# Mutating an antibody Fv against a DUF4224 protein

Our target is a small protein containing a DUF4224 domain.

Its sequence: MNFTITEAEVIRLTGYSRQQLRRLRQGFAQNKGGKEYVADPVLRQGIDWQRYGRAVLYNDCVIGLLMIRKDGA

The starting antibody Fv: VH: EVQLVESGGGLVQPGGSLRLSCAASGFDVYDSINHWVRQAPGKGLEWVASIVPSRSAISYADSVKGRFTISADTSKNTAYLQMNSLRAEDTAVYYCARWKLPEPLLSPFIPPERDEYWGQGTLVTVSS VL: DIQMTQSPSSLSASVGDRVTITCRASQSINYKLAWYQQKPGKAPKLLIYSAINLQSGVPSRFSGSRSGTDFTLTISSLQPEDFATYYCQQEKIIPYTFGQGTKVEIK

Structure prediction before any mutation:
Amino acid sequence: MNFTITEAEVIRLTGYSRQQLRRLRQGFAQNKGGKEYVADPVLRQGIDWQRYGRAVLYNDCVIGLLMIRKDGA
Amino acid sequence: EVQLVESGGGLVQPGGSLRLSCAASGFDVYDSINHWVRQAPGKGLEWVASIVPSRSAISYADSVKGRFTISADTSKNTAYLQMNSLRAEDTAVYYCARWKLPEPLLSPFIPPERDEYWGQGTLVTVSS
Amino acid sequence: DIQMTQSPSSLSASVGDRVTITCRASQSINYKLAWYQQKPGKAPKLLIYSAINLQSGVPSRFSGSRSGTDFTLTISSLQPEDFATYYCQQEKIIPYTFGQGTKVEIK
Repeated sequence: MNFTITEAEVIRLTGYSRQQLRRLRQGFAQNKGGKEYVADPVLRQGIDWQRYGRAVLYNDCVIGLLMIRKDGA
Repeated sequence: EVQLVESGGGLVQPGGSLRLSCAASGFDVYDSINHWVRQAPGKGLEWVASIVPSRSAISYADSVKGRFTISADTSKNTAYLQMNSLRAEDTAVYYCARWKLPEPLLSPFIPPERDEYWGQGTLVTVSS
Repeated sequence: DIQMTQSPSSLSASVGDRVTITCRASQSINYKLAWYQQKPGKAPKLLIYSAINLQSGVPSRFSGSRSGTDFTLTISSLQPEDFATYYCQQEKIIPYTFGQGTKVEIK
């Protein structure tokens, strides 16, 4: 599996912000009604993205996946 | 009514081969993380391999790399584990597990439940 | 590889007891940890995912918590159907390693 797409390129092609992509990769903690839970990540390490040193590279399938959702259906 | 059914287990000599199948109704192999997890008699759980067909992603445990091949046939909604060069330490019940990948949303919020399913397991015995 | 050290390996408890099982990850896995219950002859059943999220259909007496790389599964009041073996699994990065398991037995 090849992770060849830079995060800058994902941002440019899909319009997602770096912060939005981080949330999709990592999930995030929430508190609802006094209970804490963690939103599970949508993009999974080793499947949709991988870290190479300080850089994050994406599987090219991610572009199509995110563009469909950004366009509203 | 999601149901995963493993098949293909049996008794085989060291150095032999077996092919395991994990068939499902309803729950799509294509857009899922498809896992094989094994459990040797009296021992704990060990992750073996994963395939995500929609992502062209395949991964193996070091203990099976080069000997086992995971694959999927979307037309049959089935994942496979081809096991070659079998060794005694491969003796285990093999479970398939499948969890559906969430769709990305403009809001990256994920519901607090995971769509995850397991089969009942198939026994592989490697013995002379 | 990330090692998951689970303790204790077994414990005996009575119905109604509070039971605590721990897992320690050898490096940071954030919240990427699941807890499974397994009964003899059966497949594992997911209880908790992302360290703290209770899976749908799992009784509220089960809870998970995290402190750094230490993770805890708690059963607040043990019931007869809870006698089983429990496993943690890290899901941050391949290989998705399991803890060794904790067998919970009736006293």

Antibody residues carry HC or LC, for heavy or light chain, and are numbered sequentially along each chain. Unlabelled residues are the target's. Every structure and every effect on binding here comes from computation, with no experiment behind it.

The site centres on the stretch from Glu36 to Asp48. At the outset, the LC covers Val38 and Pro41, the second HC loop sits over Ile47, and the long third HC loop reaches Val42 and the helix bearing Leu65.

## Lysine at HC 115, valine at LC 52

We begin with lysine in place of HC Asp115 and valine in place of LC Ile52, a pair predicted to be tolerated. HC 115 has no lasting target contact with either charge. LC Ile52 rests against Glu36, Tyr37 and Val38, which the shorter valine only grazes. We keep the starting design.

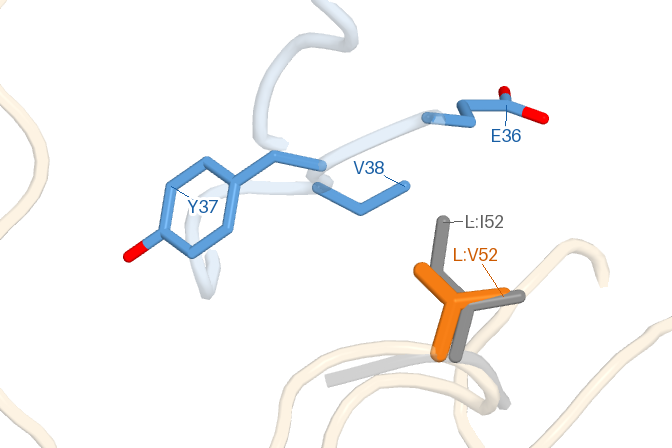
Valine in place of LC Ile52 beside Glu36, Tyr37 and Val38, with the old side chain gray, the new one orange and target residues blue. In every panel, a dashed line is a polar contact in that particular model; the text follows the consensus of the predictions, so the two can differ.

## Leucine at HC 57, aspartate at HC 99

With leucine in place of HC Ala57 and aspartate in place of HC Trp99, the candidate is predicted to bind far more weakly. Originally the alanine touches Met1 and the tryptophan lies against Arg44. The mutant cannot be placed reliably on the target, so we have no new contacts to read. Crowding by leucine or loss of the aromatic ring could be responsible, and we drop both.

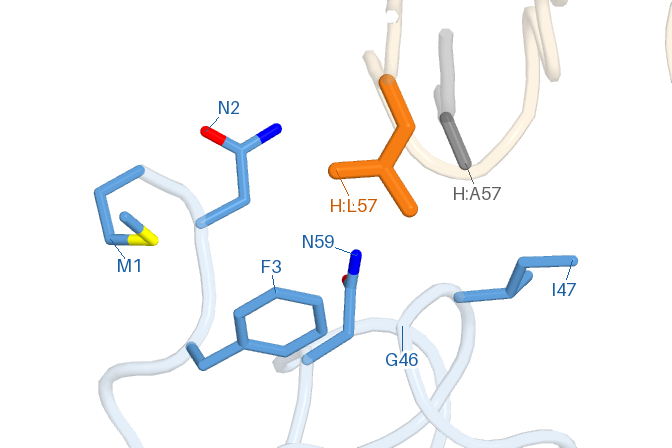
Leucine in place of HC Ala57, with target residues including Met1, Ile47 and Asn59.

## Phenylalanine at LC 94

Phenylalanine in place of LC Ile94 is predicted to be advantageous. The isoleucine makes no consistent contact, whereas the ring reaches Ile47, plausibly burying more of that hydrophobic side chain. Elsewhere, LC Lys32 gains a hydrogen bond to the Arg25 backbone, and HC Pro104 leaves Leu65. This becomes the best design so far.

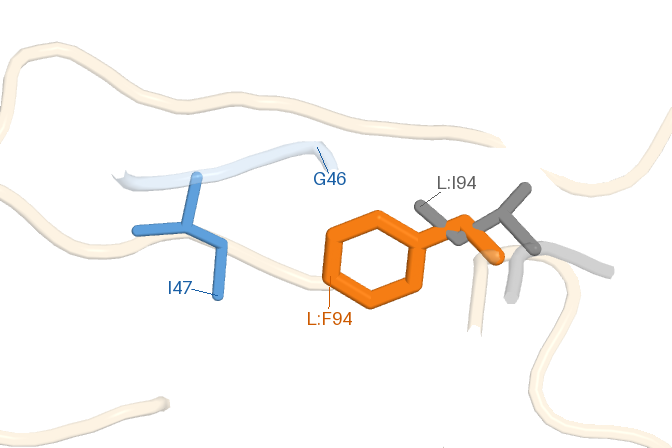
Phenylalanine in place of LC Ile94, next to Gly46 and Ile47.

## Isoleucine at HC 111

Next comes isoleucine in place of HC Pro111, which performs about equally in silico. Proline touches Ala39, and isoleucine adds Gln30 and Tyr37. However, the salt bridges from HC Glu103 to Arg69 and from HC Arg114 to Asp40 disappear, perhaps cancelling the extra packing. Proline stays for this round.

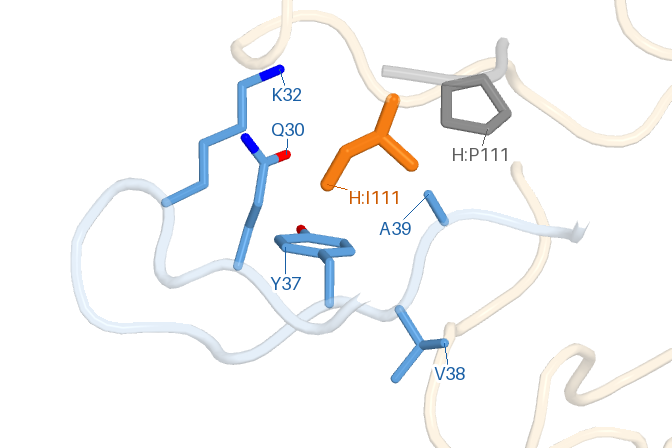
Isoleucine in place of HC Pro111 near Gln30, Tyr37 and Ala39, with the old binder laid onto the new pose.

## Serine at HC 109

Serine in place of HC Phe109 leaves predicted binding essentially unchanged. The ring only brushes Arg23 and Phe28, and serine finds no regular partner. Its neighbours appear to compensate, with HC Leu106 meeting Tyr16, HC Ile110 meeting Lys32 and HC Pro112 meeting Tyr37. We retain phenylalanine.

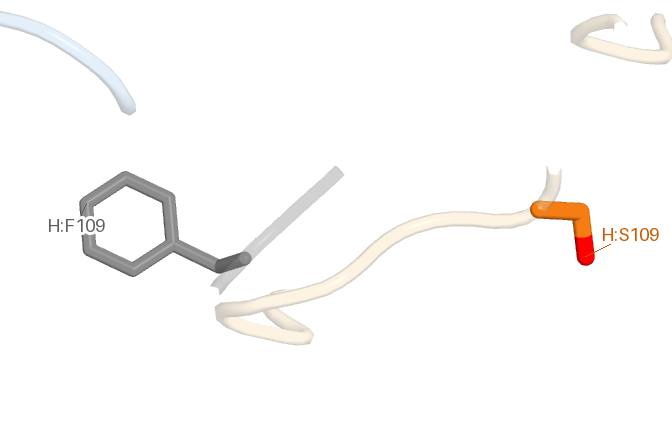
Serine in place of HC Phe109, with the old binder laid onto the new pose and no target residue near enough to draw.

## Isoleucine at HC 111, aspartate at LC 93

This candidate combines isoleucine in place of HC Pro111 with aspartate in place of LC Ile93, and is expected to bind about as well as the best design so far. HC 111 trades Ala39 for Tyr37. The aspartate preserves the contact with Gln45 and adds hydrogen bonds to Gln45 and Gln50. Those bonds may simply repay the cost of stripping water from a carboxylate. The pair is set aside.

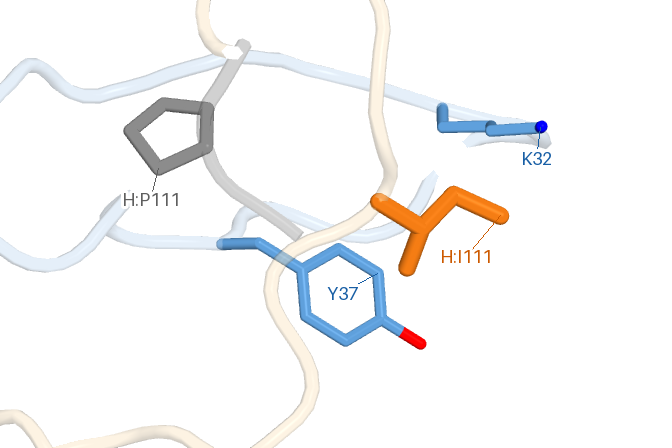
Isoleucine in place of HC Pro111 near Lys32 and Tyr37, with the old binder laid onto the new pose.

## Threonine at HC 54, leucine at HC 56

Threonine in place of HC Ser54, together with leucine in place of HC Ser56, gives a poorer predicted binder. Before and after, these positions merely skim Cys61 and Met1, respectively. The losses lie elsewhere: HC Ile33 leaves Ile47, and HC Glu103 and HC Pro104 leave Arg69. The added bulk may shift the loops, although the local contacts offer no explanation. Both serines stay.

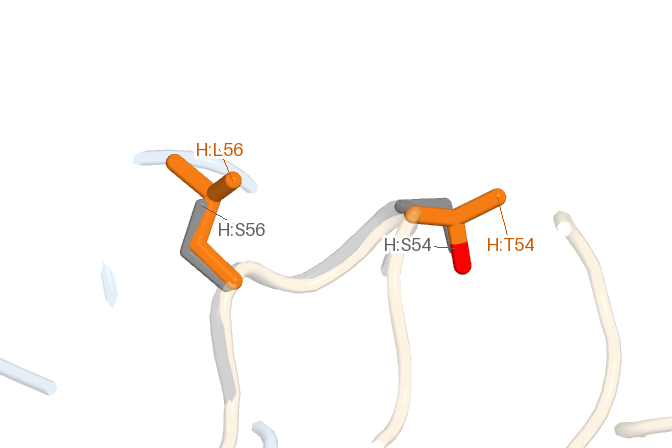
Threonine in place of HC Ser54 and leucine in place of HC Ser56, with no target residue near enough to draw.

## Glutamine at LC 53, leucine at LC 94

Now we put glutamine in place of LC Asn53 and leucine in place of LC Phe94, and the candidate underperforms in silico. The longer amide loses the hydrogen bond to the Val38 backbone, while leucine hardly reaches Ile47. The HC Arg114 salt bridge to Asp40 also goes. Either mutation could account for the decline, and neither is kept.

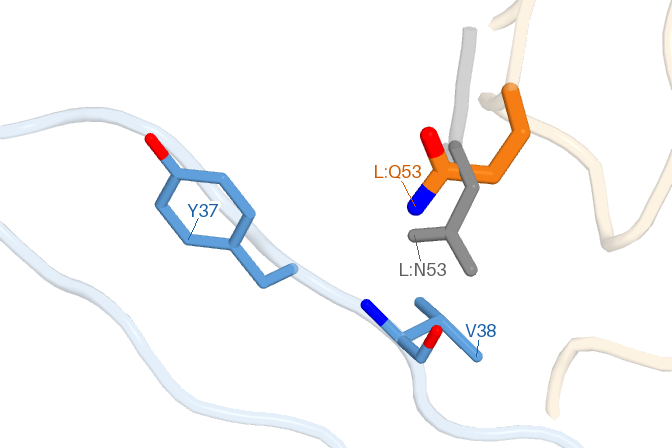
Glutamine in place of LC Asn53, beside Tyr37 and Val38.

## Isoleucine at LC 32, aspartate at LC 93

With isoleucine in place of LC Lys32 and aspartate in place of LC Ile93, the Fv is predicted to bind more tightly. LC 32 gives up Gln26 and the Arg25 backbone but stays against Pro41, a natural partner for a nonpolar side chain. The aspartate touches Gln45 and hydrogen-bonds to Gln50, while LC Glu91 and LC Lys92 gain hydrogen bonds to Arg44 and Gln45, respectively.

Aspartate brought no gain in its earlier pairing, which points toward LC Ile32 without isolating it. Both join the best design so far.

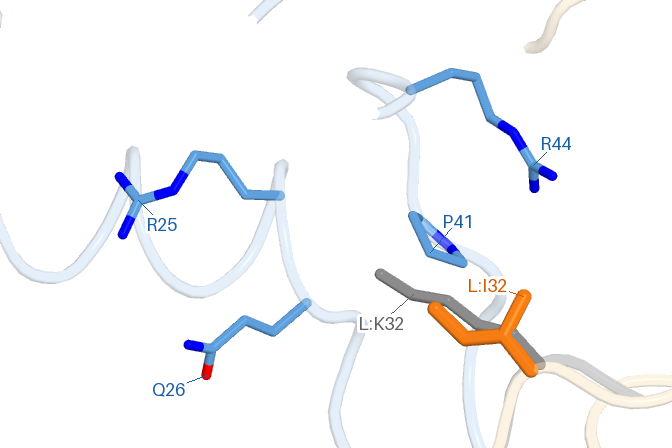
Isoleucine in place of LC Lys32, among Arg25, Gln26, Pro41 and Arg44.

## Leucine at HC 102, isoleucine at HC 111

Leucine in place of HC Pro102, paired with isoleucine in place of HC Pro111, outperforms the best design so far in silico. Leucine keeps Val42 and extends to Asp40. HC 111, out of contact in the preceding design, now meets Tyr37. LC Tyr31 also gains Ala29 and a hydrogen bond to Glu36.

Better coverage by the leucine is a plausible cause, since HC Ile111 alone was neutral earlier, but the two may cooperate. We carry both forward.

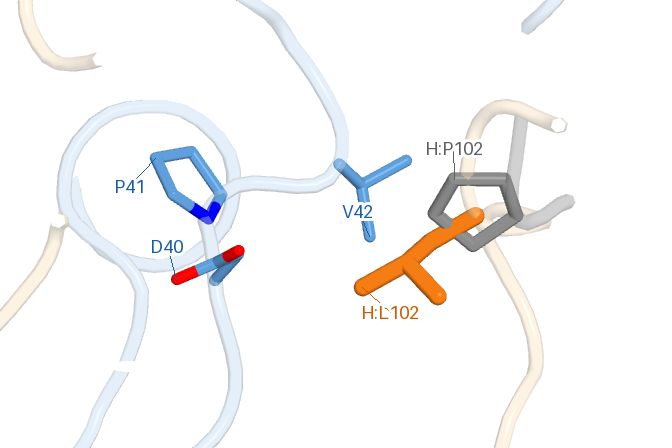
Leucine in place of HC Pro102, beside Asp40, Pro41 and Val42.

## Alanine at HC 104

Alanine in place of HC Pro104 is predicted to be tolerated. Proline nestles against Val42, Leu65 and Leu66, whereas alanine retains only a faint touch on Val42. New contacts from HC Arg55 to Leu65 and from HC Phe109 to Tyr37 may make up the difference. With nothing gained, proline remains.

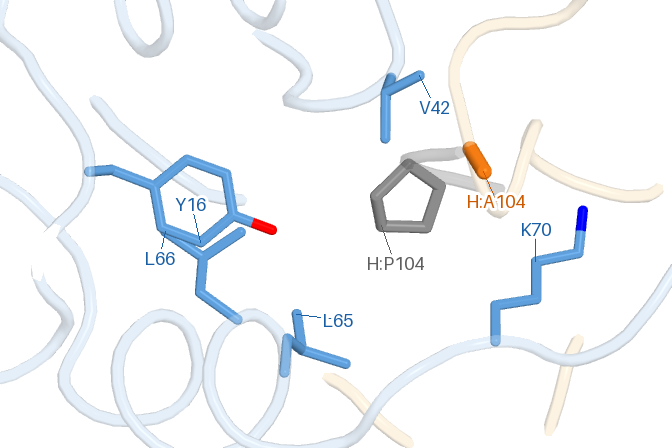
Alanine in place of HC Pro104, with target residues including Val42, Leu65 and Leu66.

## Proline at HC 113

For proline in place of HC Glu113, the predicted effect is negligible. Neither residue engages the target consistently, and the loop apparently accepts both a lost charge and a stiffer backbone. We keep glutamate.

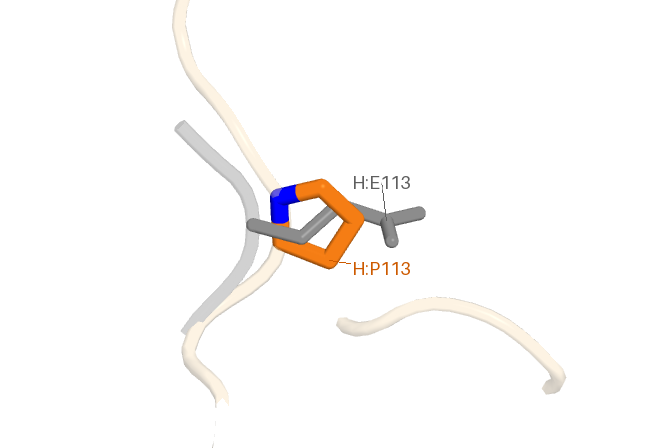
Proline in place of HC Glu113, with no target residue near enough to draw.

## Lysine at LC 50

Lysine in place of LC Ser50 is predicted to be damaging. Serine touches Val38 and hydrogen-bonds to Asp40. Lysine stretches along Val38 to Pro41 and bonds to the Gln26 backbone, yet forms no salt bridge with Asp40. The original hydrogen bond is lost, as are the LC Tyr31 contacts with Ala29 and Glu36. A small polar group seems to fit better, so serine stays.

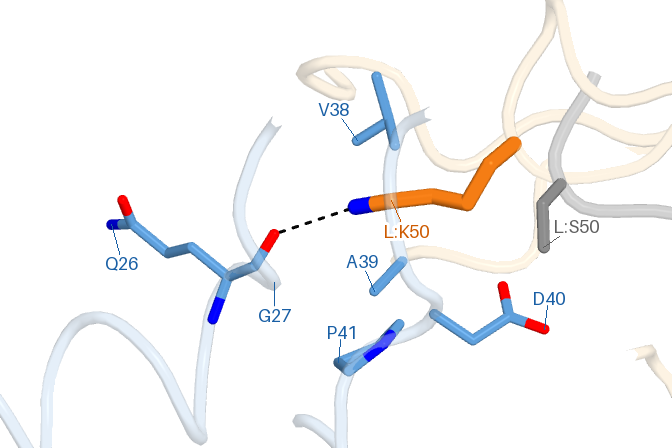
Lysine in place of LC Ser50, near Gln26, Val38, Asp40 and Pro41.

## Tryptophan at HC 103, aspartate at LC 31

The candidate with tryptophan in place of HC Glu103 and aspartate in place of LC Tyr31 is expected to be a weaker binder. Where glutamate just grazes Val42, tryptophan finds Leu65 and Ile68. But LC 31 keeps only Val38, losing Ala29 and the hydrogen bond to Glu36, whose charge could repel an aspartate. That loss may outweigh the new packing, though neither mutation is tested alone. We discard both.

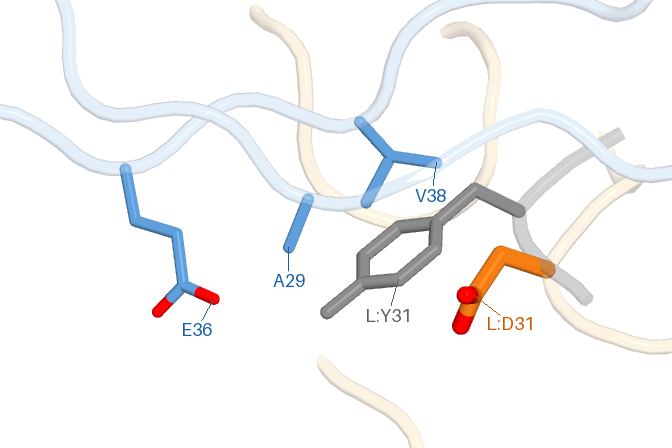
Aspartate in place of LC Tyr31, near Ala29, Glu36 and Val38.

## Lysine at LC 32, leucine at LC 52

Here we have lysine in place of LC Ile32 and leucine in place of LC Ile52, and the result underperforms in silico. Lysine keeps Pro41 and recovers its bond to the Arg25 backbone. Leucine keeps Glu36 but loses Val38, and LC Tyr31 parts from Ala29 and Glu36. This fits a preference for isoleucine at LC 32, although the leucine could equally be responsible. Neither is adopted.

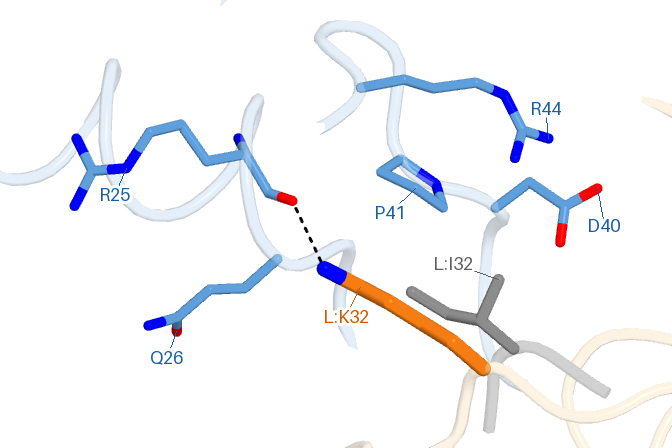
Lysine in place of LC Ile32, among Arg25, Gln26, Asp40, Pro41 and Arg44.

## The final design and what the target wants

The overall best carries HC Leu102 and HC Ile111, with LC Ile32, LC Asp93 and LC Phe94. It is predicted to bind far more tightly than the starting Fv, with moderate confidence in the modelled interface.

Its sequences: VH: EVQLVESGGGLVQPGGSLRLSCAASGFDVYDSINHWVRQAPGKGLEWVASIVPSRSAISYADSVKGRFTISADTSKNTAYLQMNSLRAEDTAVYYCARWKLLEPLLSPFIIPERDEYWGQGTLVTVSS VL: DIQMTQSPSSLSASVGDRVTITCRASQSINYILAWYQQKPGKAPKLLIYSAINLQSGVPSRFSGSRSGTDFTLTISSLQPEDFATYYCQQEKDFPYTFGQGTKVEIK

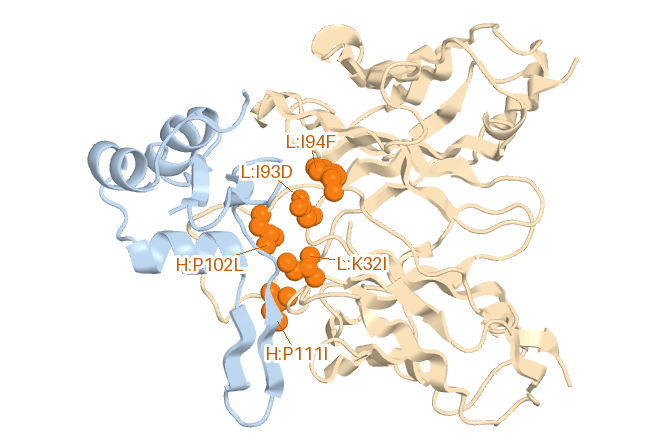
The final complex, with the target pale blue, the binder pale orange and side chains that differ from the start as orange spheres.

So what do the predictions favor? First, nonpolar cover along the central stretch. The clearest case is an aromatic ring at LC 94 against Ile47. Aliphatic side chains at LC 32 on Pro41, HC 102 on Val42 and HC 111 on Tyr37 also belong to favored candidates, though their gains come in pairs.

Second, they favor polar groups of suitable reach: LC Ser50 for Asp40, LC Asn53 for the Val38 backbone and LC Tyr31 for Glu36. HC Arg55 pairs with Asp48 and LC Asp93 bonds to Gln45, but their individual worth is untested.

HC 104, 109, 113 and 115 appear forgiving. The predictions argue against lysine at LC 50 and, with blame less certain, against acid at LC 31, added bulk at HC 54 and 56, and especially leucine at HC 57 combined with aspartate at HC 99.